The binder covered a largely helical surface of an anti-sigma factor antagonist from Nonomuraea, where valine and leucine side chains lay among arginines, an aspartate and a histidine. The starting design, an 81-residue minibinder, met this surface with its first two helices.

Target sequence: MIVRPDGEGTVLLAGELDTLGARVLREHLESWFLRPSGRRLVLDASAVTFMDVAGLRVLVWAHERLGESGGELVLRRPAHPVLRLLDVCGPHGLVIDLD

Starting binder sequence: MRRIIDALFPLLDVLPDELAILVNRAAMRFIESRDPEKFREELERVYEEHLGELNEEQREAFERVFKEVDEEIERERAANQ

All structures and changes in binding described here came from computation, and none was checked by experiment. Each variant was made from and compared with the parent sequence, the best design up to that point, and its mutations were carried forward only where stated. Mutated residues always belong to the binder.

## Variant 1

Asp6 to Thr, Asp17 to His and Asn24 to Phe together lowered predicted affinity sharply. No reliable complex emerged. The original residues had made polar contacts with the target: Asp6 with His92, Asp17 with Arg23, and Asn24 with Asp52 and the Val53 and Ala54 backbone. Phenylalanine cannot supply such hydrogen bonds, though its effect was not isolated.

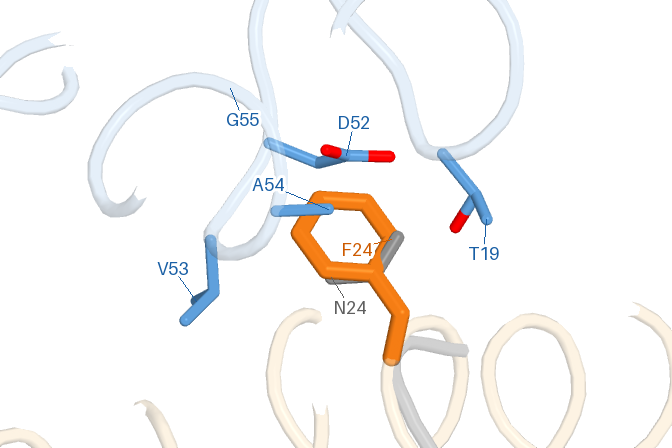
Asn24 to Phe, laid onto the parent's pose near target Thr19, Asp52, Val53 and Ala54, with the old side chain gray, the new one orange and target residues blue. In every panel, a dashed line is a polar contact in that particular model; a bond that most other predictions lack is treated as absent in the text.

## Variant 2

With Arg2 to Lys, Phe9 to Trp and Leu12 to Asp, the design ranked much worse. Trp9 still touched target Leu56, Arg57, Val60 and His92, but no longer Val53. Asp12 traded packing on Val53 for a salt bridge to target Arg57, and Lys2 only grazed His92. The new charge pair evidently did not offset the other changes.

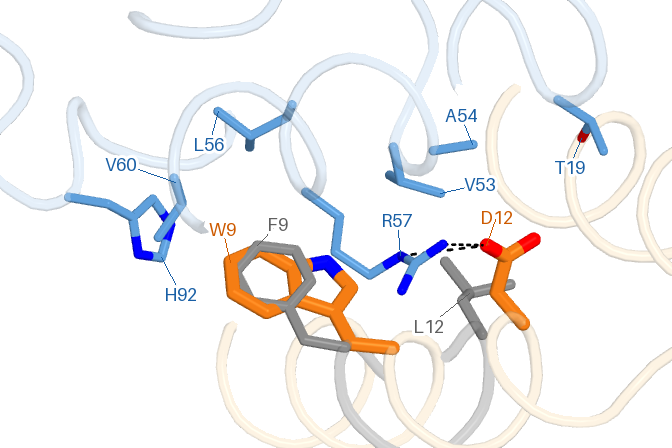
Phe9 to Trp and Leu12 to Asp beside target Val53, Leu56, Arg57, Val60 and His92.

## Variant 3

Phe9 to Tyr, Ile21 to Phe and Met28 to Phe were predicted to impair binding severely. The placement of the binder became uncertain. All three mutations enlarged interface side chains, including those resting on target Thr19 (Ile21) and on Asp52 and Leu85 (Met28), so crowding was plausible.

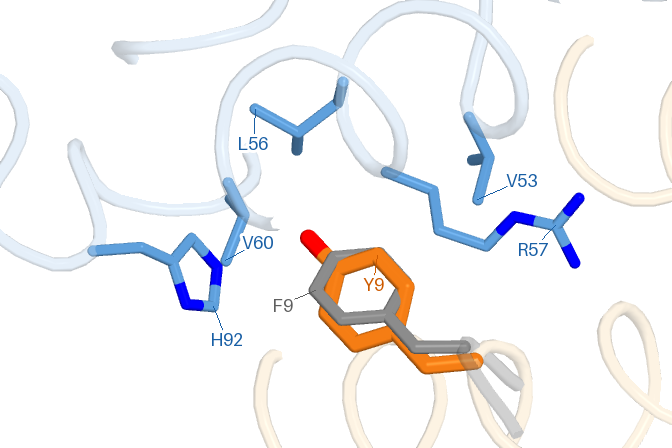
Phe9 to Tyr with target Val53, Leu56, Arg57, Val60 and His92.

## Variant 4

Arg2 to Lys alone left predicted affinity about unchanged. Arginine had packed against target His92, whereas lysine merely brushed it and Cys89. This first-helix contact appeared dispensable, and its loss was unlikely to explain variant 2.

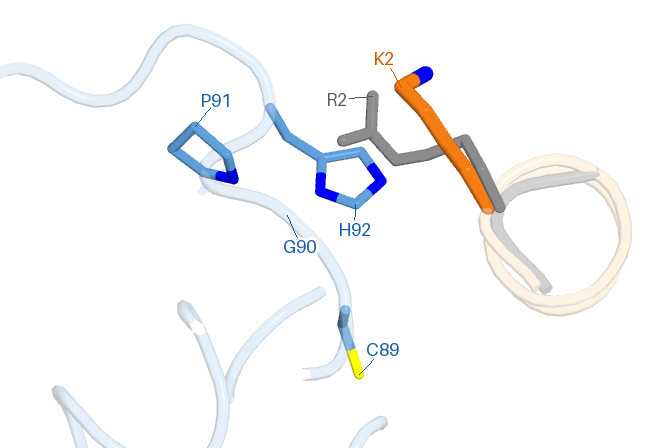
Arg2 to Lys near target Cys89 and His92.

## Variant 5

The combination of Phe9 to Asn, Ile21 to Val and Arg34 to Lys underperformed badly in silico. It yielded no dependable binding mode. Loop residue Arg34 had scarcely reached target Val88, so the likelier cause was a small, polar asparagine replacing the ring that had covered target Val53, Leu56 and Val60.

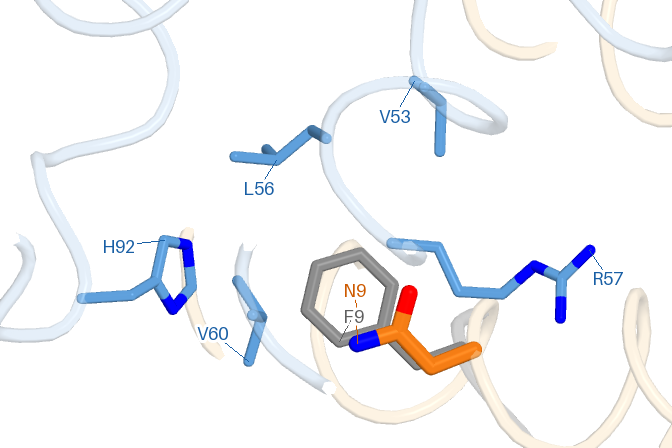
Phe9 to Asn facing target Val53, Leu56, Arg57, Val60 and His92.

## Variant 6

Ile31 to Phe caused a large fall in predicted affinity. This second-helix residue kept its contacts with target Val88 and Cys89 and added Val53 and Leu85, but binder Asn24 lost its hydrogen bond to the target's Ala54 backbone. The ring may have displaced the helix, outweighing the wider contact.

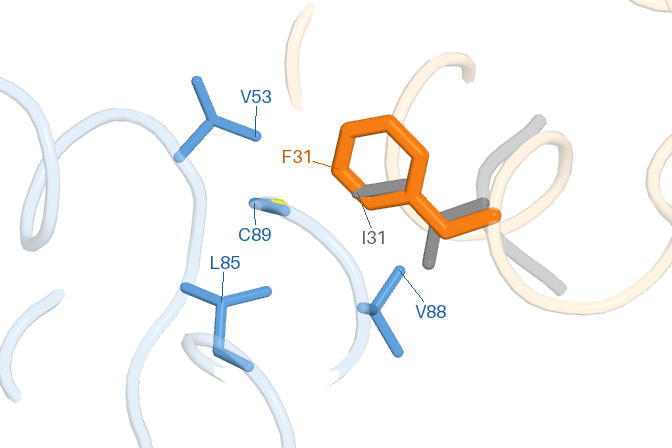
Ile31 to Phe among target Val53, Leu85, Val88 and Cys89.

## Variant 7

Leu12 to Ala was expected to hurt binding considerably. Alanine touched target Arg57 instead of Val53, while binder Phe9 lost its packing on Val53 and binder Asn24 its hydrogen bond to that residue's backbone. The leucine, on the first helix, seemed to hold its neighbours in position.

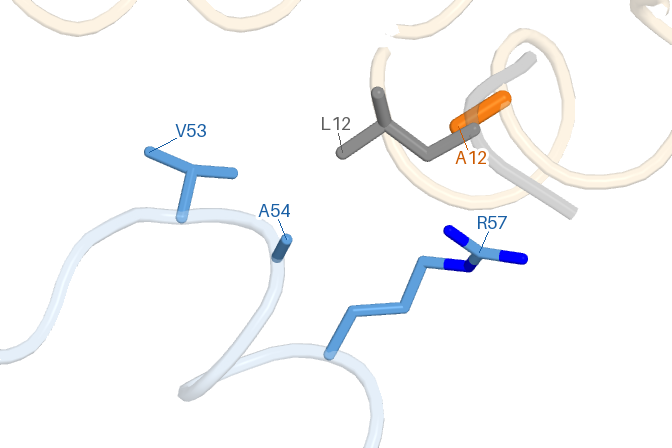
Leu12 to Ala beside target Val53, Ala54 and Arg57.

## Variant 8

Asp17 to Val, Ile21 to Arg and Arg45 to Glu ranked level with the parent sequence. Val17 replaced the salt bridge to target Arg23 with packing, Arg21 still lay against target Thr19, and position 45, on the third helix, made no lasting contact. The salt bridge therefore seemed replaceable.

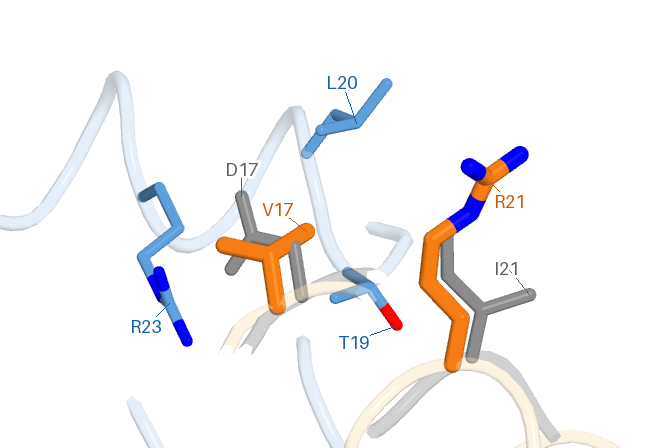
Asp17 to Val and Ile21 to Arg near target Thr19, Leu20 and Arg23.

## Variant 9

After Ile5 to Thr, Phe9 to Val and Asp17 to Lys, predicted affinity dropped steeply. No trustworthy arrangement was found. The first two mutations reduced the nonpolar surface facing target Cys89 and the Leu56 region, and the third put a positive charge where target Arg23 had paired with a negative one. Any could have contributed.

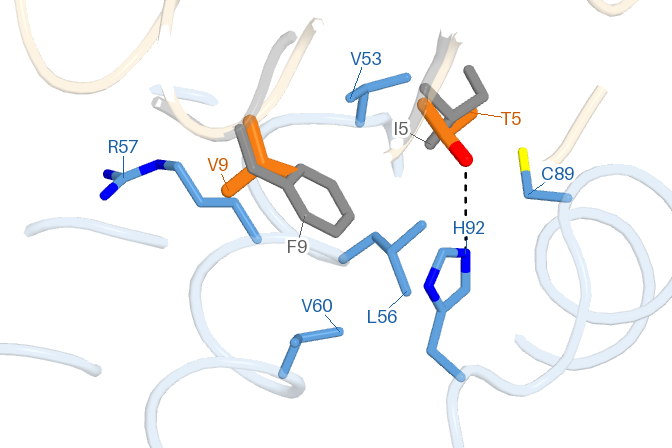
Phe9 to Val and Ile5 to Thr with target Val53, Leu56, Val60, Cys89 and His92.

## Variant 10

Phe9 to Trp by itself ranked far below the parent sequence. Unlike variant 2, it gave no well-defined complex. The larger indole probably fitted poorly in the space bounded by target Val53, Leu56, Arg57, Val60 and His92.

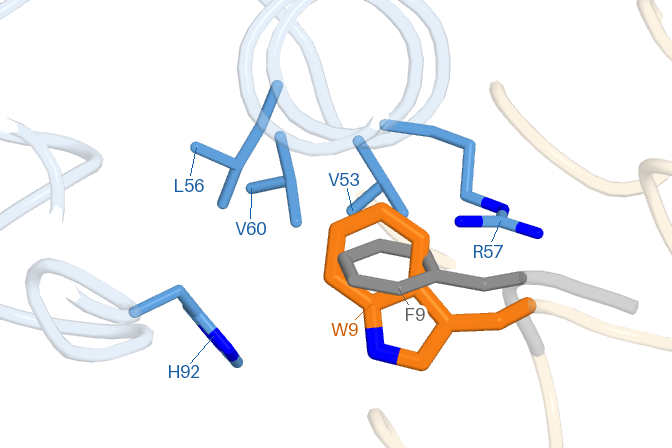
Phe9 to Trp against target Val53, Leu56, Arg57, Val60 and His92.

## Variant 11

Ala27 to Ser made no appreciable difference in silico. Both small side chains only skimmed target Val53 from the second helix, and the hydroxyl gained no target partner.

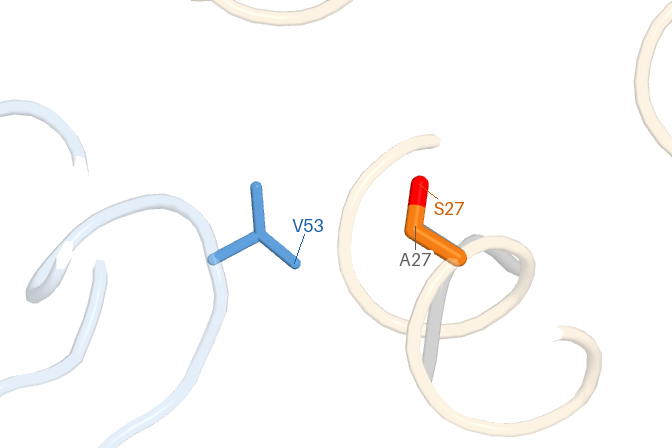
Ala27 to Ser next to target Val53.

## Variant 12

Leu12 to His was predicted to impair binding greatly. Histidine gave up the packing on target Val53 and made only faint contact with Arg57, and binder Asn24 lost its bond to the target's Ala54 backbone. A flat, polar ring appeared to be a poor partner for the valine.

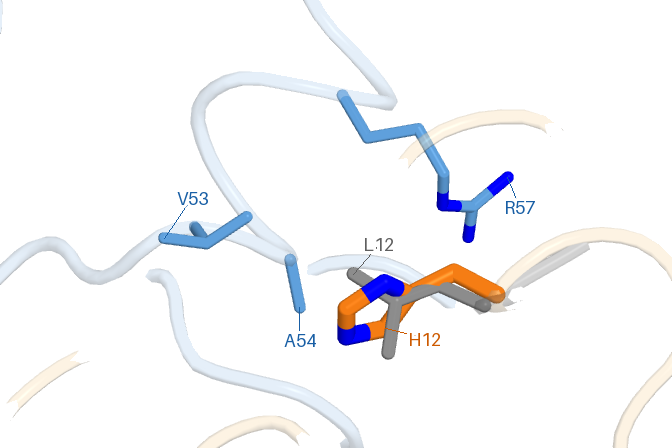
Leu12 to His near target Val53, Ala54 and Arg57.

## Variant 13

Phe9 to Leu, Asp17 to Met and Asn24 to Phe underperformed by a wide margin in silico. The binder could not be placed reliably. As in variant 1, position 24 lost its hydrogen-bonding group, but the simultaneous loss of the ring at position 9 could also have been responsible.

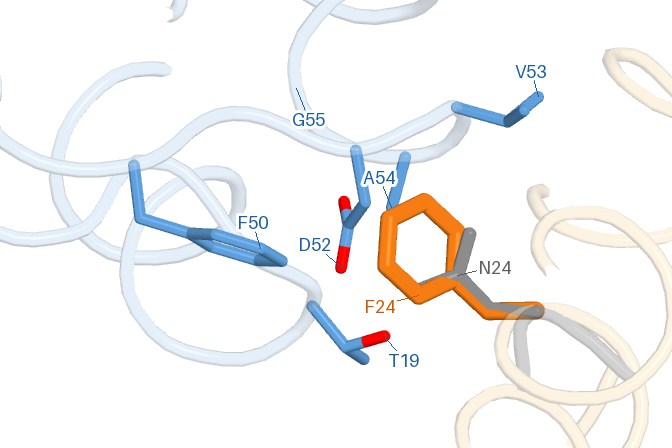
Asn24 to Phe, overlaid on the parent's pose, with target Thr19, Asp52, Val53 and Ala54.

## Variant 14

Asn24 to Asp raised predicted affinity, and this variant became the parent sequence. Aspartate kept the hydrogen bonds to the target's Val53 and Ala54 backbone, packed on Asp52 and Ala54, and hydrogen-bonded to Thr19 instead of Asp52. Backbone NH groups at the start of a helix suit a carboxylate, which may have outweighed the nearby negative charge of target Asp52.

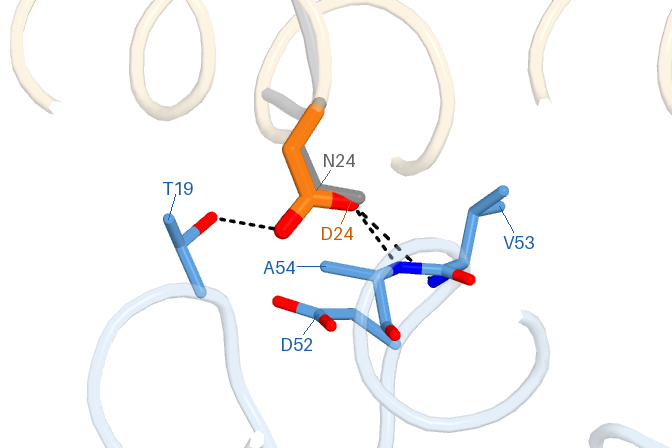
Asn24 to Asp with target Thr19, Asp52, Val53 and Ala54.

## Variant 15

Leu12 to Ile, Ala27 to Val and Ile31 to Leu ranked worse than the new parent sequence. Ile12 and Val27 both packed on target Val53, which binder Phe9 no longer did, and Leu31 retained target Val88 and Cys89. These contacts did not clearly explain the decline.

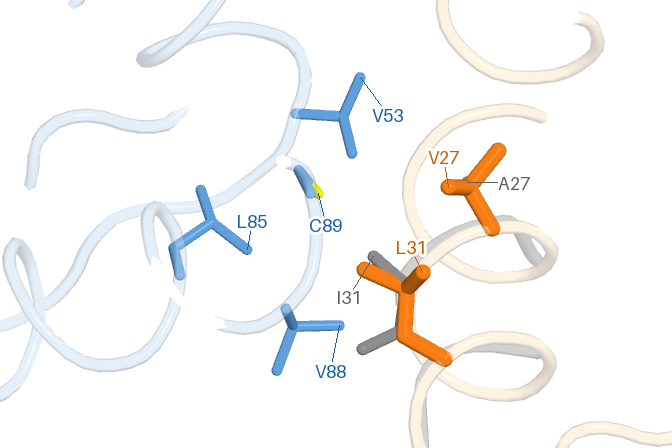
Ile31 to Leu and Ala27 to Val near target Val53, Leu85, Val88 and Cys89.

## Variant 16

Glu44 to Asp was expected neither to help nor to hurt. It preserved the charge at a third-helix position that had no persistent target contact before or after.

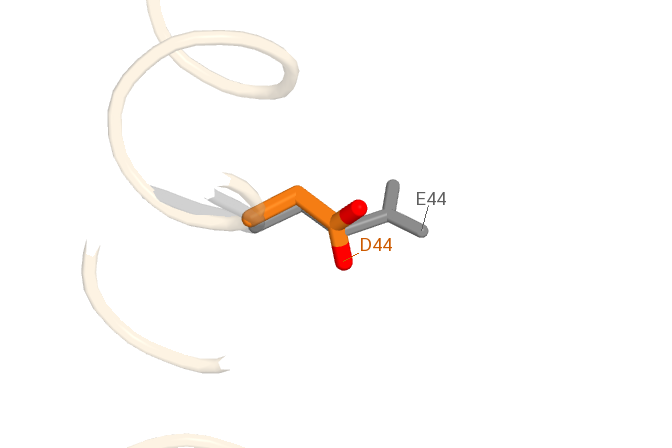
Glu44 to Asp, with no target residue close enough to be drawn.

## Variant 17

With Leu12 to Met, predicted affinity fell markedly. Methionine kept target Val53 and also reached Ala54, so lost contacts did not account for the result. Alongside the alanine and histidine variants, this suggested that leucine's shape mattered as well as its hydrophobicity.

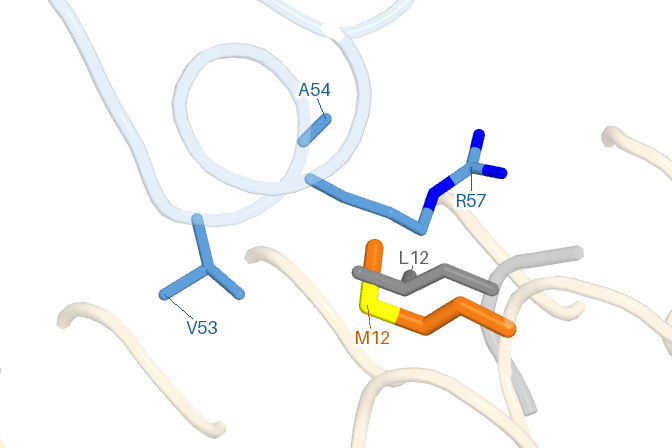
Leu12 to Met beside target Val53, Ala54 and Arg57.

## Variant 18

Phe9 to Val alone ranked much worse. Valine still packed on target Leu56 and Val60 but did not reach Val53, Arg57 or His92. It apparently underfilled a site for which tryptophan had seemed too large.

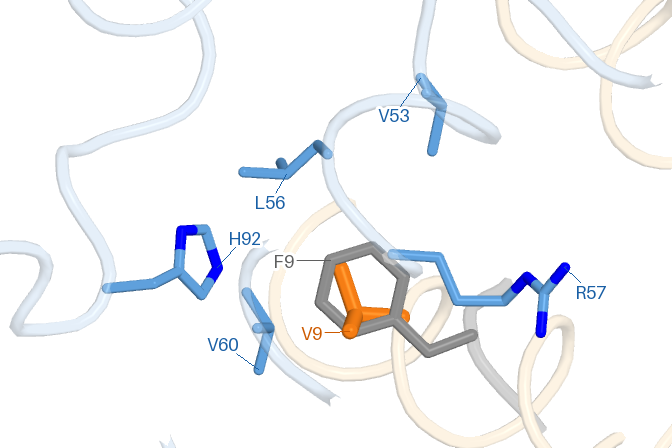
Phe9 to Val facing target Val53, Leu56, Arg57, Val60 and His92.

## Variant 19

Asp6 to Glu, Pro16 to Glu and Asp17 to Phe outperformed the parent sequence in silico, and all three were kept. Phe17, on the second helix, exchanged the salt bridge to target Arg23 for packing across Thr19, Leu20 and Arg23. Glu6 packed on target His92 instead of hydrogen-bonding to it, and loop residue Glu16 lightly touched Arg23, which gained a hydrogen bond to the binder's Leu15 backbone. Binder Ala27 now packed on target Val53, while Phe9 ceased to. The broader coverage by Phe17 was a plausible source of the gain, but no mutation was tested separately.

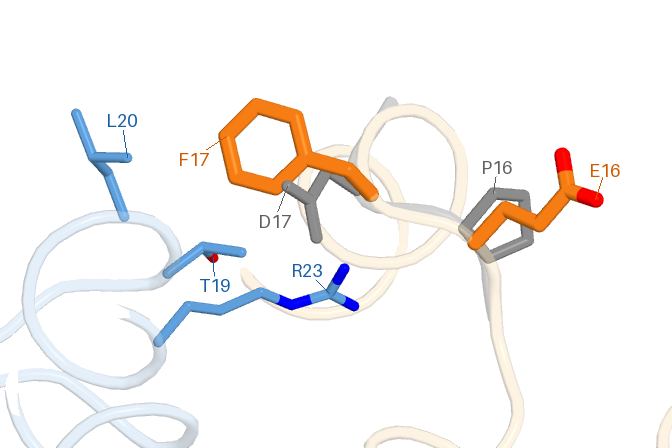
Asp17 to Phe and Pro16 to Glu with target Thr19, Leu20 and Arg23.

## Final design and target preferences

The best design was variant 19, which carried Asp6 to Glu, Pro16 to Glu, Asp17 to Phe and Asn24 to Asp. It ranked better than the starting design, and its interface was modelled with confidence.

Final binder sequence: MRRIIEALFPLLDVLEFELAILVDRAAMRFIESRDPEKFREELERVYEEHLGELNEEQREAFERVFKEVDEEIERERAANQ

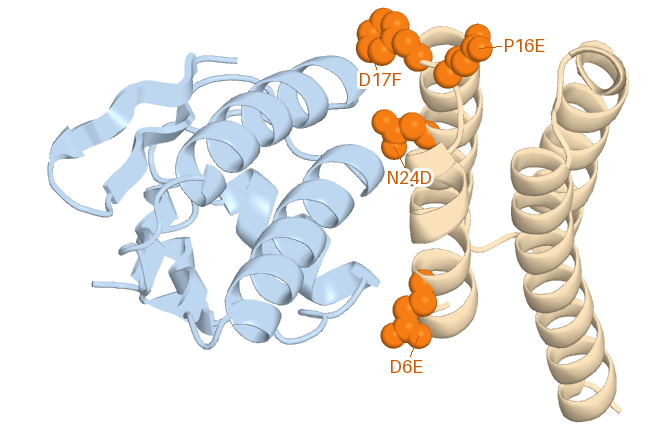
The final complex, with the target pale blue, the binder pale orange and the side chains that differ from the start as orange spheres.

The predictions favored a closely fitted nonpolar centre: binder Phe9 against target Leu56, Arg57, Val60 and His92, Leu12 against Val53, and Ile31 against Val88 and Cys89. At binder position 24 they favored a small hydrogen-bond acceptor for the target's Val53 and Ala54 backbone, with aspartate preferred to asparagine.

Around this centre, the best model placed binder Phe17 over target Thr19, Leu20 and Arg23, although its benefit was seen only in combination. It also retained binder Ile5 on target Cys89 and Met28 on Asp52 and Leu85, and paired binder Asp13 with target Arg26 and Arg57; none of these was varied alone. Conservative changes at binder positions 2, 27 and 44 were tolerated.

The predictions argued against enlarging or shrinking Phe9, replacing Leu12 even with another nonpolar residue, and putting phenylalanine at position 31 or, less certainly, at position 24. They favored side chains that fitted this surface over those that merely touched more of it.